# Interface chemistry of a minibinder against a Lachnospiraceae helix-turn-helix protein

The target, a helix-turn-helix domain-containing protein from Lachnospiraceae: MLVYPAEAQEHVLHQSFIQIILARIIPLFQLTEKSNVGSEDLIYQTVSYIAAHYTEELTLPKMAHDLGVSQSTLSRVFSGTFHMNFNRYLNEARLDYACNLLLHSDRTILDICIHAGFESQRTFNRVFQERYHMSPREYRKQVKK

The starting design, a minibinder of 77 residues: MSEKEKKDEKFRLLGEAAIKLSSYARAGLIDPEKAEKFQERIKRLASSDEDTREEFRELLKEMKEAFERFRRERAAQ

Folding the sequences together gives this model.
Amino acid sequence: MLVYPAEAQEHVLHQSFIQIILARIIPLFQLTEKSNVGSEDLIYQTVSYIAAHYTEELTLPKMAHDLGVSQSTLSRVFSGTFHMNFNRYLNEARLDYACNLLLHSDRTILDICIHAGFESQRTFNRVFQERYHMSPREYRKQVKK
Amino acid sequence: MSEKEKKDEKFRLLGEAAIKLSSYARAGLIDPEKAEKFQERIKRLASSDEDTREEFRELLKEMKEAFERFRRERAAQ
């Protein structure tokens, strides 16, 4: 009888696990209370913040505000350490999640786009093509066989 | 390779590990207890003053293996 709450069980596990991950990541965000934090601490916070928030509506100004730094300081972390701007870094994180959903769920392409945090399917399709040299649909077919 | 270049590479590996762990977790592709242990390991490696790049590469491999094992075990049930 415990037969097929697979979609419901998987949904409950997602919500519970996201809460656990966020609870662990949020304290890292709080570590930057004081001014004499080195640039390496900001780099760590940048990574942690993106990992926790990339599926949400997110902009460089909001992130800079939440981290307590100027936009130019935060932009230099992305260009200096990661060799890409904020939008590209954010899109890479969103694409990684989208690929996992493409391979391991039956969600529609549109649903995946929305859940990964992309504002439009046009942007999703473009950045996906640039990164993987195929469409999301082609990716799902080729890897699932 | 300069010390700065080594640290920058460490932070890029840290970013890859954090994002992949978050991605596996949100997609339900990793056991929650293992994910917590991986996160603690990410935090420990990130805070180390030593050159932990190889440890981050190993962590990335272990996370991928854990994700693949989780998939196989679910498929077998």

The site is largely helical. Binder helix 1 runs from target Glu40, past Tyr44, Val47 and Tyr89, to Asp96, Tyr97 and Asn100. The following loop and helix 3 approach target His104, while helix 2 lies alongside target Phe17, Ile25 and Tyr44.

All structures and effects on binding described here are computational predictions, not laboratory measurements. Each variant introduces its changes into the running best, initially the starting design.

## Helix 1 and its neighbours

What p.Leu14Met + p.Leu29Tyr does to predicted binding is leave it much as it is. In helix 1, Met14 keeps the leucine's contact with target Tyr44 and also reaches Val47. In the binder loop, Tyr29 exchanges packing against target Asn100 and His104 for a hydrogen bond to the His104 backbone, while binder Ala27 loses target Tyr97. Gains and losses may cancel, and the starting design is retained.

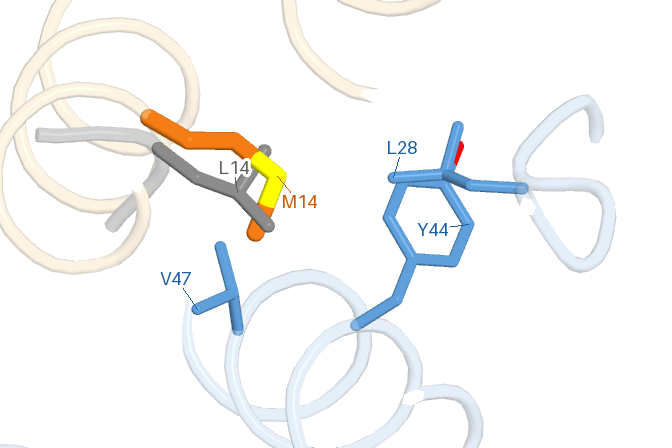
The p.Leu14Met change, with the old side chain in gray, the new one in orange, and target Leu28, Tyr44 and Val47 in blue. Throughout, dashed lines are the polar contacts of just the one model drawn; the text counts only contacts that most of the models share.

The change p.Gly15Ser renders the binder more potent at binding the target in the prediction. Glycine at this helix 1 position only grazes target Val47 and Tyr89, whereas serine rests against Val47, Phe82 and Tyr89 and hydrogen-bonds to Tyr89. Nearby, binder Leu14 gains target Val47, and binder Ile19 trades target Tyr89 for Ile50 and Ala51. A small hydroxyl-bearing side chain plausibly fills a gap while giving the tyrosine a polar partner. Ser15 is carried forward.

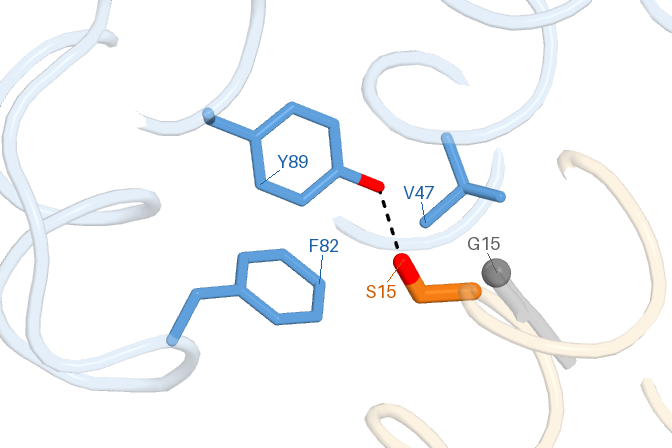
The p.Gly15Ser change beside target Val47, Phe82 and Tyr89.

With p.Arg26Trp installed, the design is expected to prove a far inferior binder. At the end of helix 1, Arg26 lies against target Leu22, Tyr54, Thr55 and Tyr97, and hydrogen-bonds to Thr55 and the backbone of Ala51 and Ala52. Tryptophan keeps much of the packing and reaches target Gln15 and Ile18, but makes none of those bonds. A rigid ring seems a poor substitute for a flexible, charged donor, and the change is dropped.

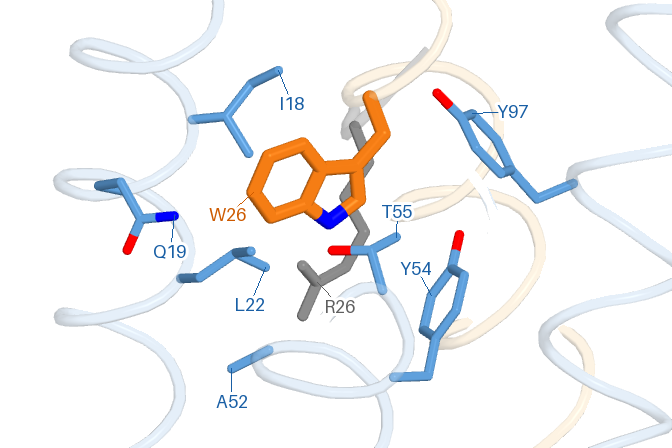
The p.Arg26Trp change among target Ile18, Ala52, Tyr54, Thr55 and Tyr97.

What p.Ser15Phe + p.Ala46Val does to modelled binding is weaken it greatly. Binder Phe15 still touches target Val47 and Tyr89, but lacks the serine's hydrogen bond and its contact with Phe82. In helix 2, Val46 meets target Tyr44 as alanine does. The phenyl ring may be too large for its space, although the branched valine could also contribute. Neither change is kept.

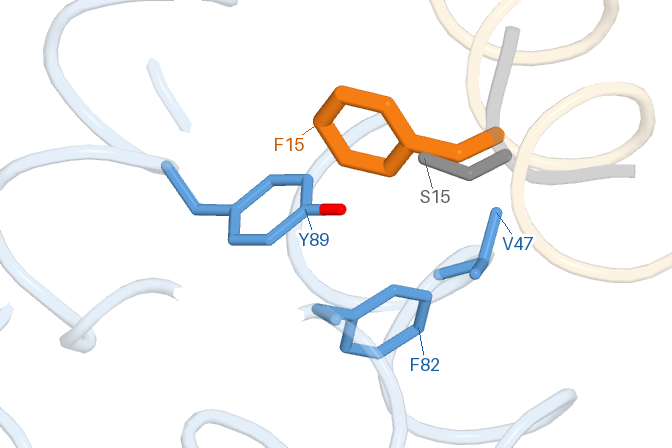
The p.Ser15Phe change beside target Val47, Phe82 and Tyr89.

## The end of helix 1 and the face of helix 2

The pair p.Arg26Lys + p.Ser47Leu renders the binder more potent in its predicted binding. Binder Lys26 gives up the arginine's hydrogen bonds to target Ala51 and Thr55, but preserves the bond to the Ala52 backbone and the packing against Tyr54, Thr55 and Tyr97. In helix 2, where Ser47 has no lasting partner, leucine settles against target Asp41 and Tyr44. Binder Gln39 and Lys43 also engage that tyrosine, by a hydrogen bond and by packing, respectively. Fuller burial of its ring may explain the gain, but neither change is tested alone. Both join Ser15 in the running best.

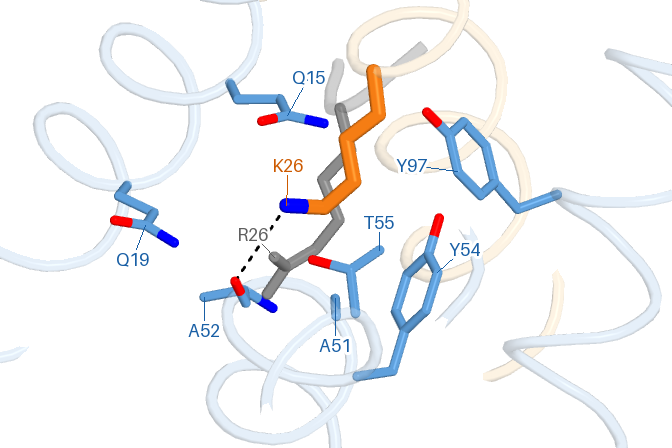
The p.Arg26Lys change among target Ala51, Ala52, Tyr54, Thr55 and Tyr97.

With p.Lys26His + p.Glu36Lys installed, the design is predicted to be an inferior binder. Binder His26 stays against target Thr55 and Tyr97, bonding to the latter through its own backbone, but loses Tyr54 and the Ala52 hydrogen bond. Position 36, in helix 2, has no persistent contact in either form. Histidine, shorter and mostly uncharged, may fail to reach the carbonyl that lysine serves. The running best stands.

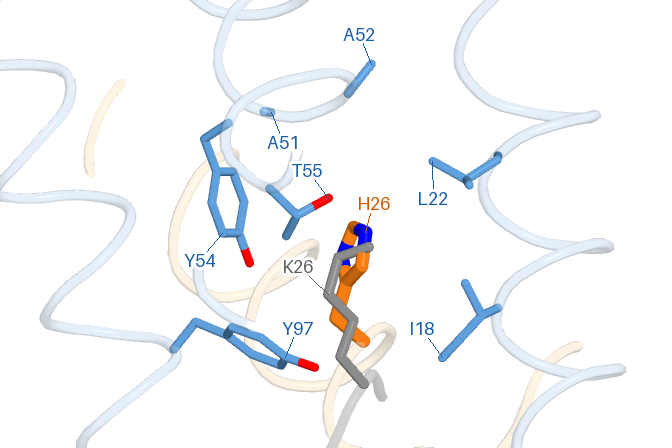
The p.Lys26His change among target Ala52, Tyr54, Thr55 and Tyr97.

The computed effect of p.Ile19Glu + p.Ala25Pro on binding is to weaken it severely. In the running best, Ile19 sits against target Ala51, Ala93 and Asp96, while binder Ala25 only brushes target Ile18. The variant cannot be placed reliably, so its contacts are unknown. Glutamate would bring a negative charge to a partly nonpolar patch beside an aspartate, and proline could distort helix 1. Either might suffice, and both are discarded.

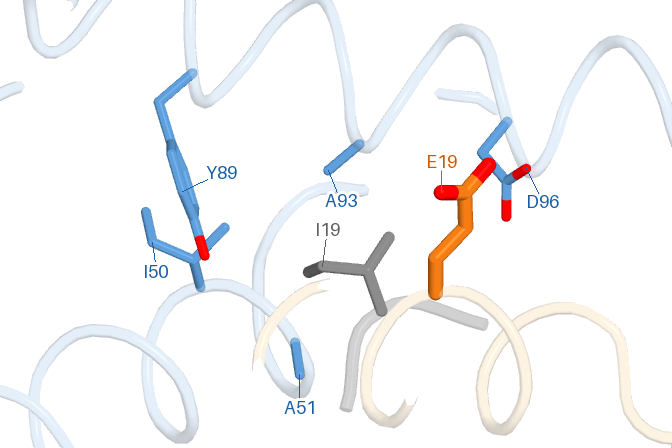
The p.Ile19Glu change, overlaid on the earlier design's pose, with target Ile50, Ala51, Tyr89, Ala93 and Asp96.

## Helix 3 and the early turns of helix 1

In the model, p.Arg71Ser renders the binder neither appreciably more nor less potent at binding the target. Arg71 in helix 3 leans on target His104, whereas serine makes no sustained contact. Binder Pro32 also parts from target Phe17. These peripheral contacts appear to contribute little, and the running best is unchanged.

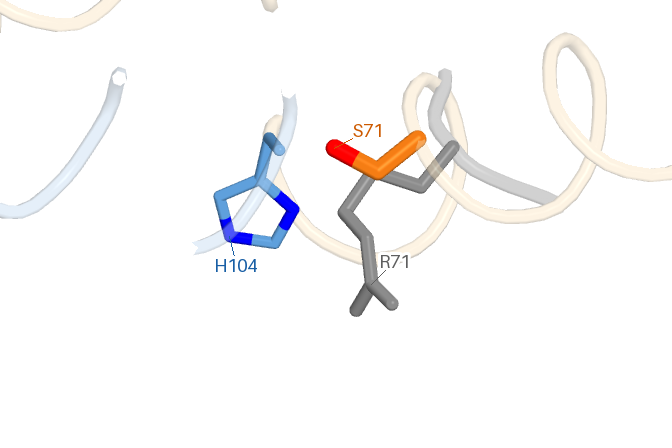
The p.Arg71Ser change near target His104.

Carrying p.Arg12Gln + p.Ile42Leu, the design is expected to prove a roughly equivalent binder. Arg12 in helix 1 has no stable partner in the running best, and glutamine adds a hydrogen bond to the backbone of target Thr81. In helix 2, residue 42 scarcely reaches target Tyr44 as either isomer. The new bond may do little more than replace one to water. Neither change is adopted.

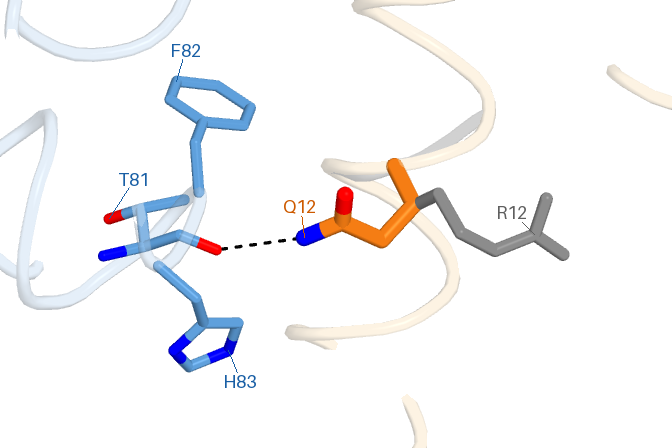
The p.Arg12Gln change near target Thr81, Phe82 and His83.

What p.Phe11Tyr + p.Ser15Gly does to predicted binding is weaken it. Binder Tyr11 retains the phenylalanine's packing with target Ile43 and Thr81, and hydrogen-bonds to target Glu40 instead of resting against it. Binder Gly15 forfeits target Phe82 and the bond to Tyr89. Since serine alone improves the earlier design, its removal is the likelier cause, though the tyrosine's own effect is unresolved. The running best keeps Phe11 and Ser15.

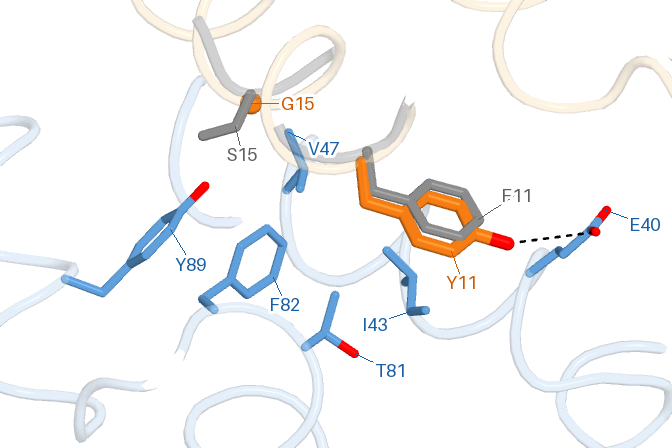
The changes p.Phe11Tyr + p.Ser15Gly with target Glu40, Ile43, Val47, Thr81, Phe82 and Tyr89.

## Around the loop between helices 1 and 2

The pair p.Ala35Pro + p.Glu36Arg leaves the binder about as potent as before in modelled binding. Neither helix 2 position holds a steady contact with the target, before or after. Proline usually strains a helix, but may be tolerated this near the start of one. The pair is not carried forward.

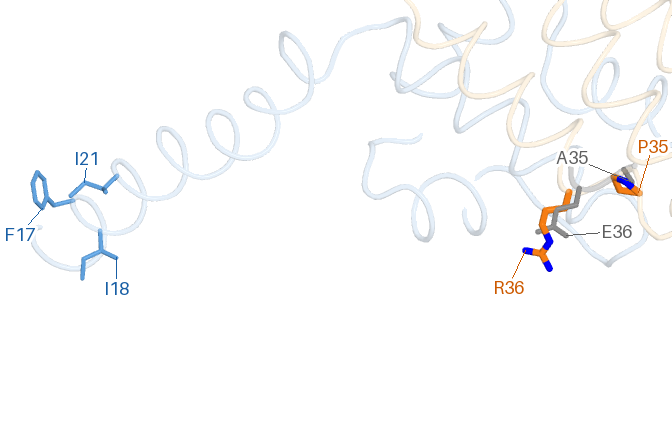
The changes p.Ala35Pro + p.Glu36Arg with target Phe17, Ile18 and Ile21.

With p.Lys26Glu + p.Glu36Tyr in place, the prediction is of a far inferior binder. Binder Glu26 keeps only target Tyr97, losing Tyr54, Thr55 and the Ala52 backbone bond, while binder position 36 remains unengaged. The bond from binder Gln39 to target Tyr44 also disappears. A carboxylate cannot donate a hydrogen bond to a carbonyl, which offers a plausible explanation, although Tyr36 may share responsibility. Both are dropped.

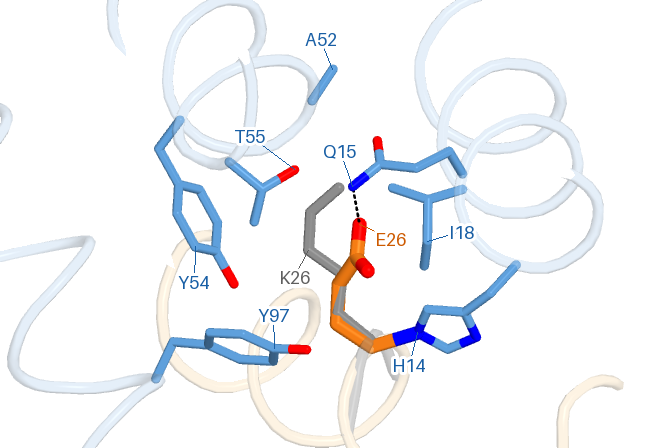
The p.Lys26Glu change among target Ala52, Tyr54, Thr55 and Tyr97.

The expected effect of p.Lys7Arg + p.Leu29Ile on binding is to weaken it. Early in helix 1, Arg7 preserves the salt bridge to target Glu40 and adds packing there. In the loop, Ile29 meets target Asn100 and His104 just as leucine does. These local contacts do not explain the decline, which may instead reflect hydrogen bonds lost from binder Lys26 to target Ala52 and from binder Gln39 to target Tyr44. The running best is retained.

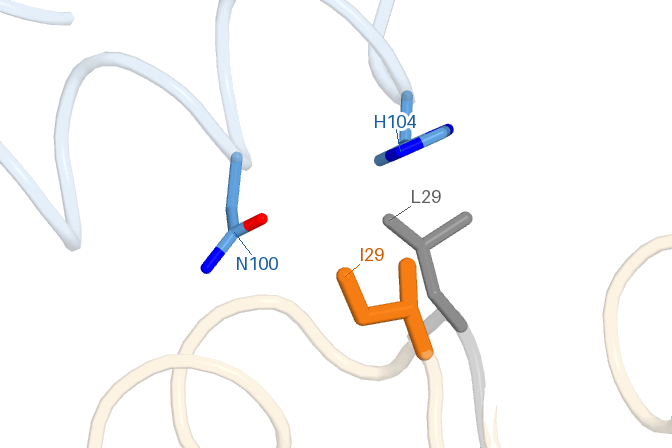
The p.Leu29Ile change beside target Asn100 and His104.

## Along helix 2

The pair p.Ile30Asn + p.Lys43Tyr is predicted to render the binder much less potent at binding the target. In the loop, Ile30 has no regular target partner, and asparagine only skims target Phe17. In helix 2, Tyr43 lies against target Arg24 rather than Tyr44, the lysine's partner. Binder Leu14, Ser15 and Ile19 also lose packing with target Val47, Tyr89 and Ala51, respectively. The bulky ring or the newly polar loop residue may unsettle the seating of helix 1, and neither is kept.

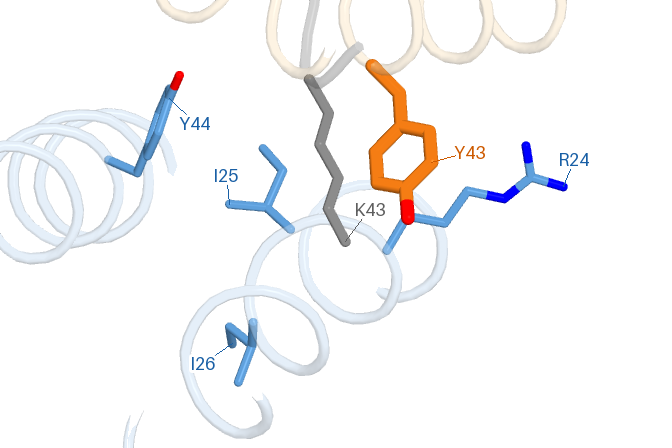
The p.Lys43Tyr change with target Arg24, Ile25, Ile26 and Tyr44.

With p.Pro32Gly + p.Glu36Lys installed, the design is modelled as an essentially equivalent binder. Glycine removes the proline's contact with target Phe17 at the start of helix 2, and binder Lys36, like the glutamate, finds no lasting partner. This tolerance of Lys36 suggests that histidine is the liability in p.Lys26His + p.Glu36Lys. The running best stays as it is.

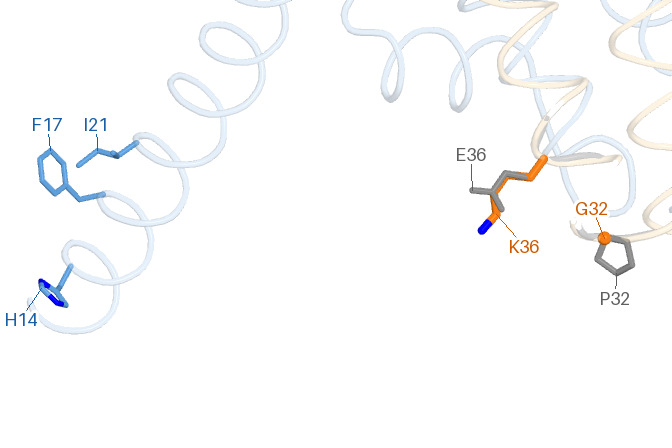
The changes p.Pro32Gly + p.Glu36Lys with target His14, Phe17 and Ile21.

What p.Lys20Tyr + p.Glu40Phe does to computed binding is weaken it sharply. In helix 1, Tyr20 loses the lysine's salt bridge to target Asp96 without replacing it, and binder position 40, in helix 2, makes no consistent contact as either residue. The binder shifts on the target, separating its Ser23, Ala27 and Leu29 from their interactions with target Asp96, Tyr97 and Asn100, respectively. The salt bridge may hold this stretch in register, though an effect of phenylalanine cannot be excluded. Both changes are set aside.

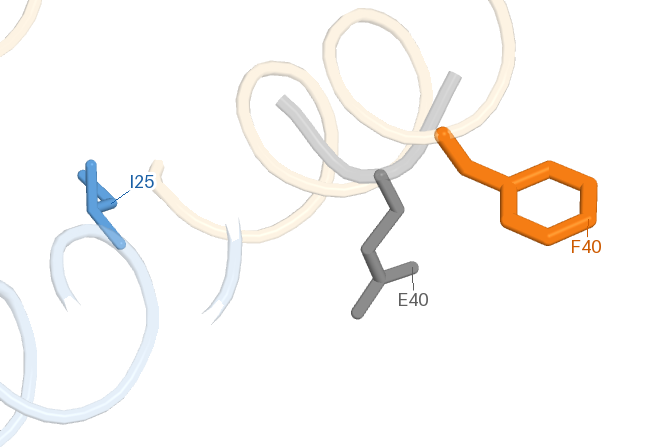
The binder's p.Glu40Phe change with target Ile25.

Bearing p.Lys43Glu + p.Leu47Val, the design is expected to prove an inferior binder. Binder Glu43 leaves target Tyr44 for a salt bridge with Arg24, and the binder's shorter Val47 no longer holds target Asp41 or Tyr44. Binder Gln39 and Lys26 also lose their hydrogen bonds to the target. The new charge pair apparently fails to compensate for the release of target Tyr44 by helix 2, and the variant is not adopted.

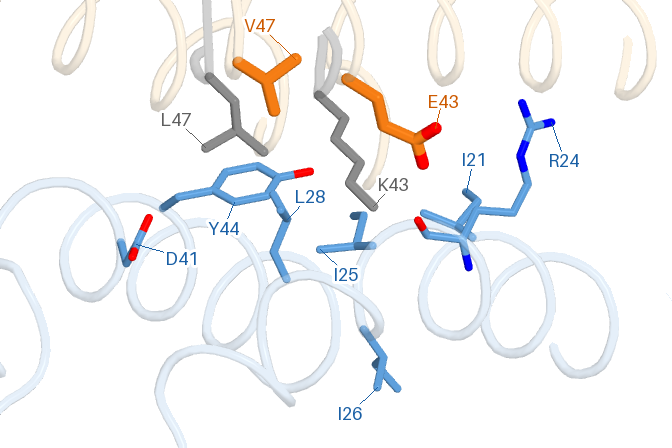
The changes p.Lys43Glu + p.Leu47Val with target Arg24, Ile25, Leu28, Asp41 and Tyr44.

## The interface as a whole

The best design overall carries p.Gly15Ser + p.Arg26Lys + p.Ser47Leu. It is predicted to bind far better than the starting design, through a confidently modelled interface.

Its sequence: MSEKEKKDEKFRLLSEAAIKLSSYAKAGLIDPEKAEKFQERIKRLALSDEDTREEFRELLKEMKEAFERFRRERAAQ

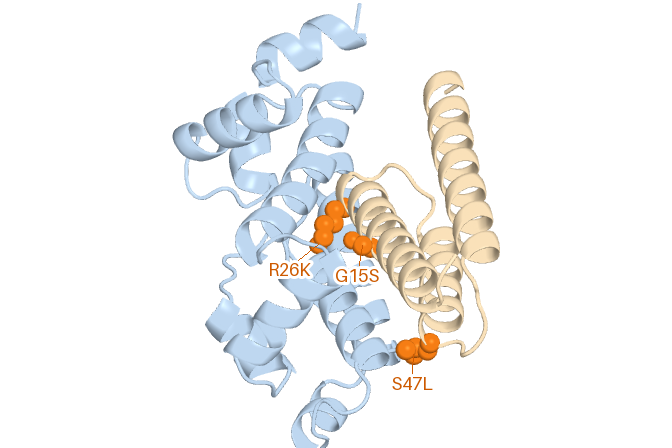
The final complex, with the target in pale blue, the binder in pale orange, and side chains that differ from the start as orange spheres.

The predictions favor a binder whose helix 1 combines nonpolar packing with well-placed hydrogen-bond donors. The clearest preferences are for a small, polar serine at position 15, facing target Tyr89, and a long, flexible, positively charged residue at position 26, reaching the backbone of target Ala52. Binder Phe11, Leu14 and Ile19 supply the packing, while Lys20 and Ser23 engage target Asp96. On helix 2, the favored arrangement gathers Gln39, Lys43, Ala46 and Leu47 around target Tyr44. These latter assignments rest on modelled contacts and paired changes, and are less certain.

The same predictions argue against glycine or a bulky ring at binder position 15, aromatic or acidic residues at 26, and changes that draw helix 2 away from target Tyr44. An acid at binder position 19, proline within helix 1 and loss of Lys20 each occur in strongly disfavored pairs and warrant caution. Binder positions 12, 32, 35, 36, 42 and 71 appear more permissive, each accepting at least one substitution with little effect on predicted binding.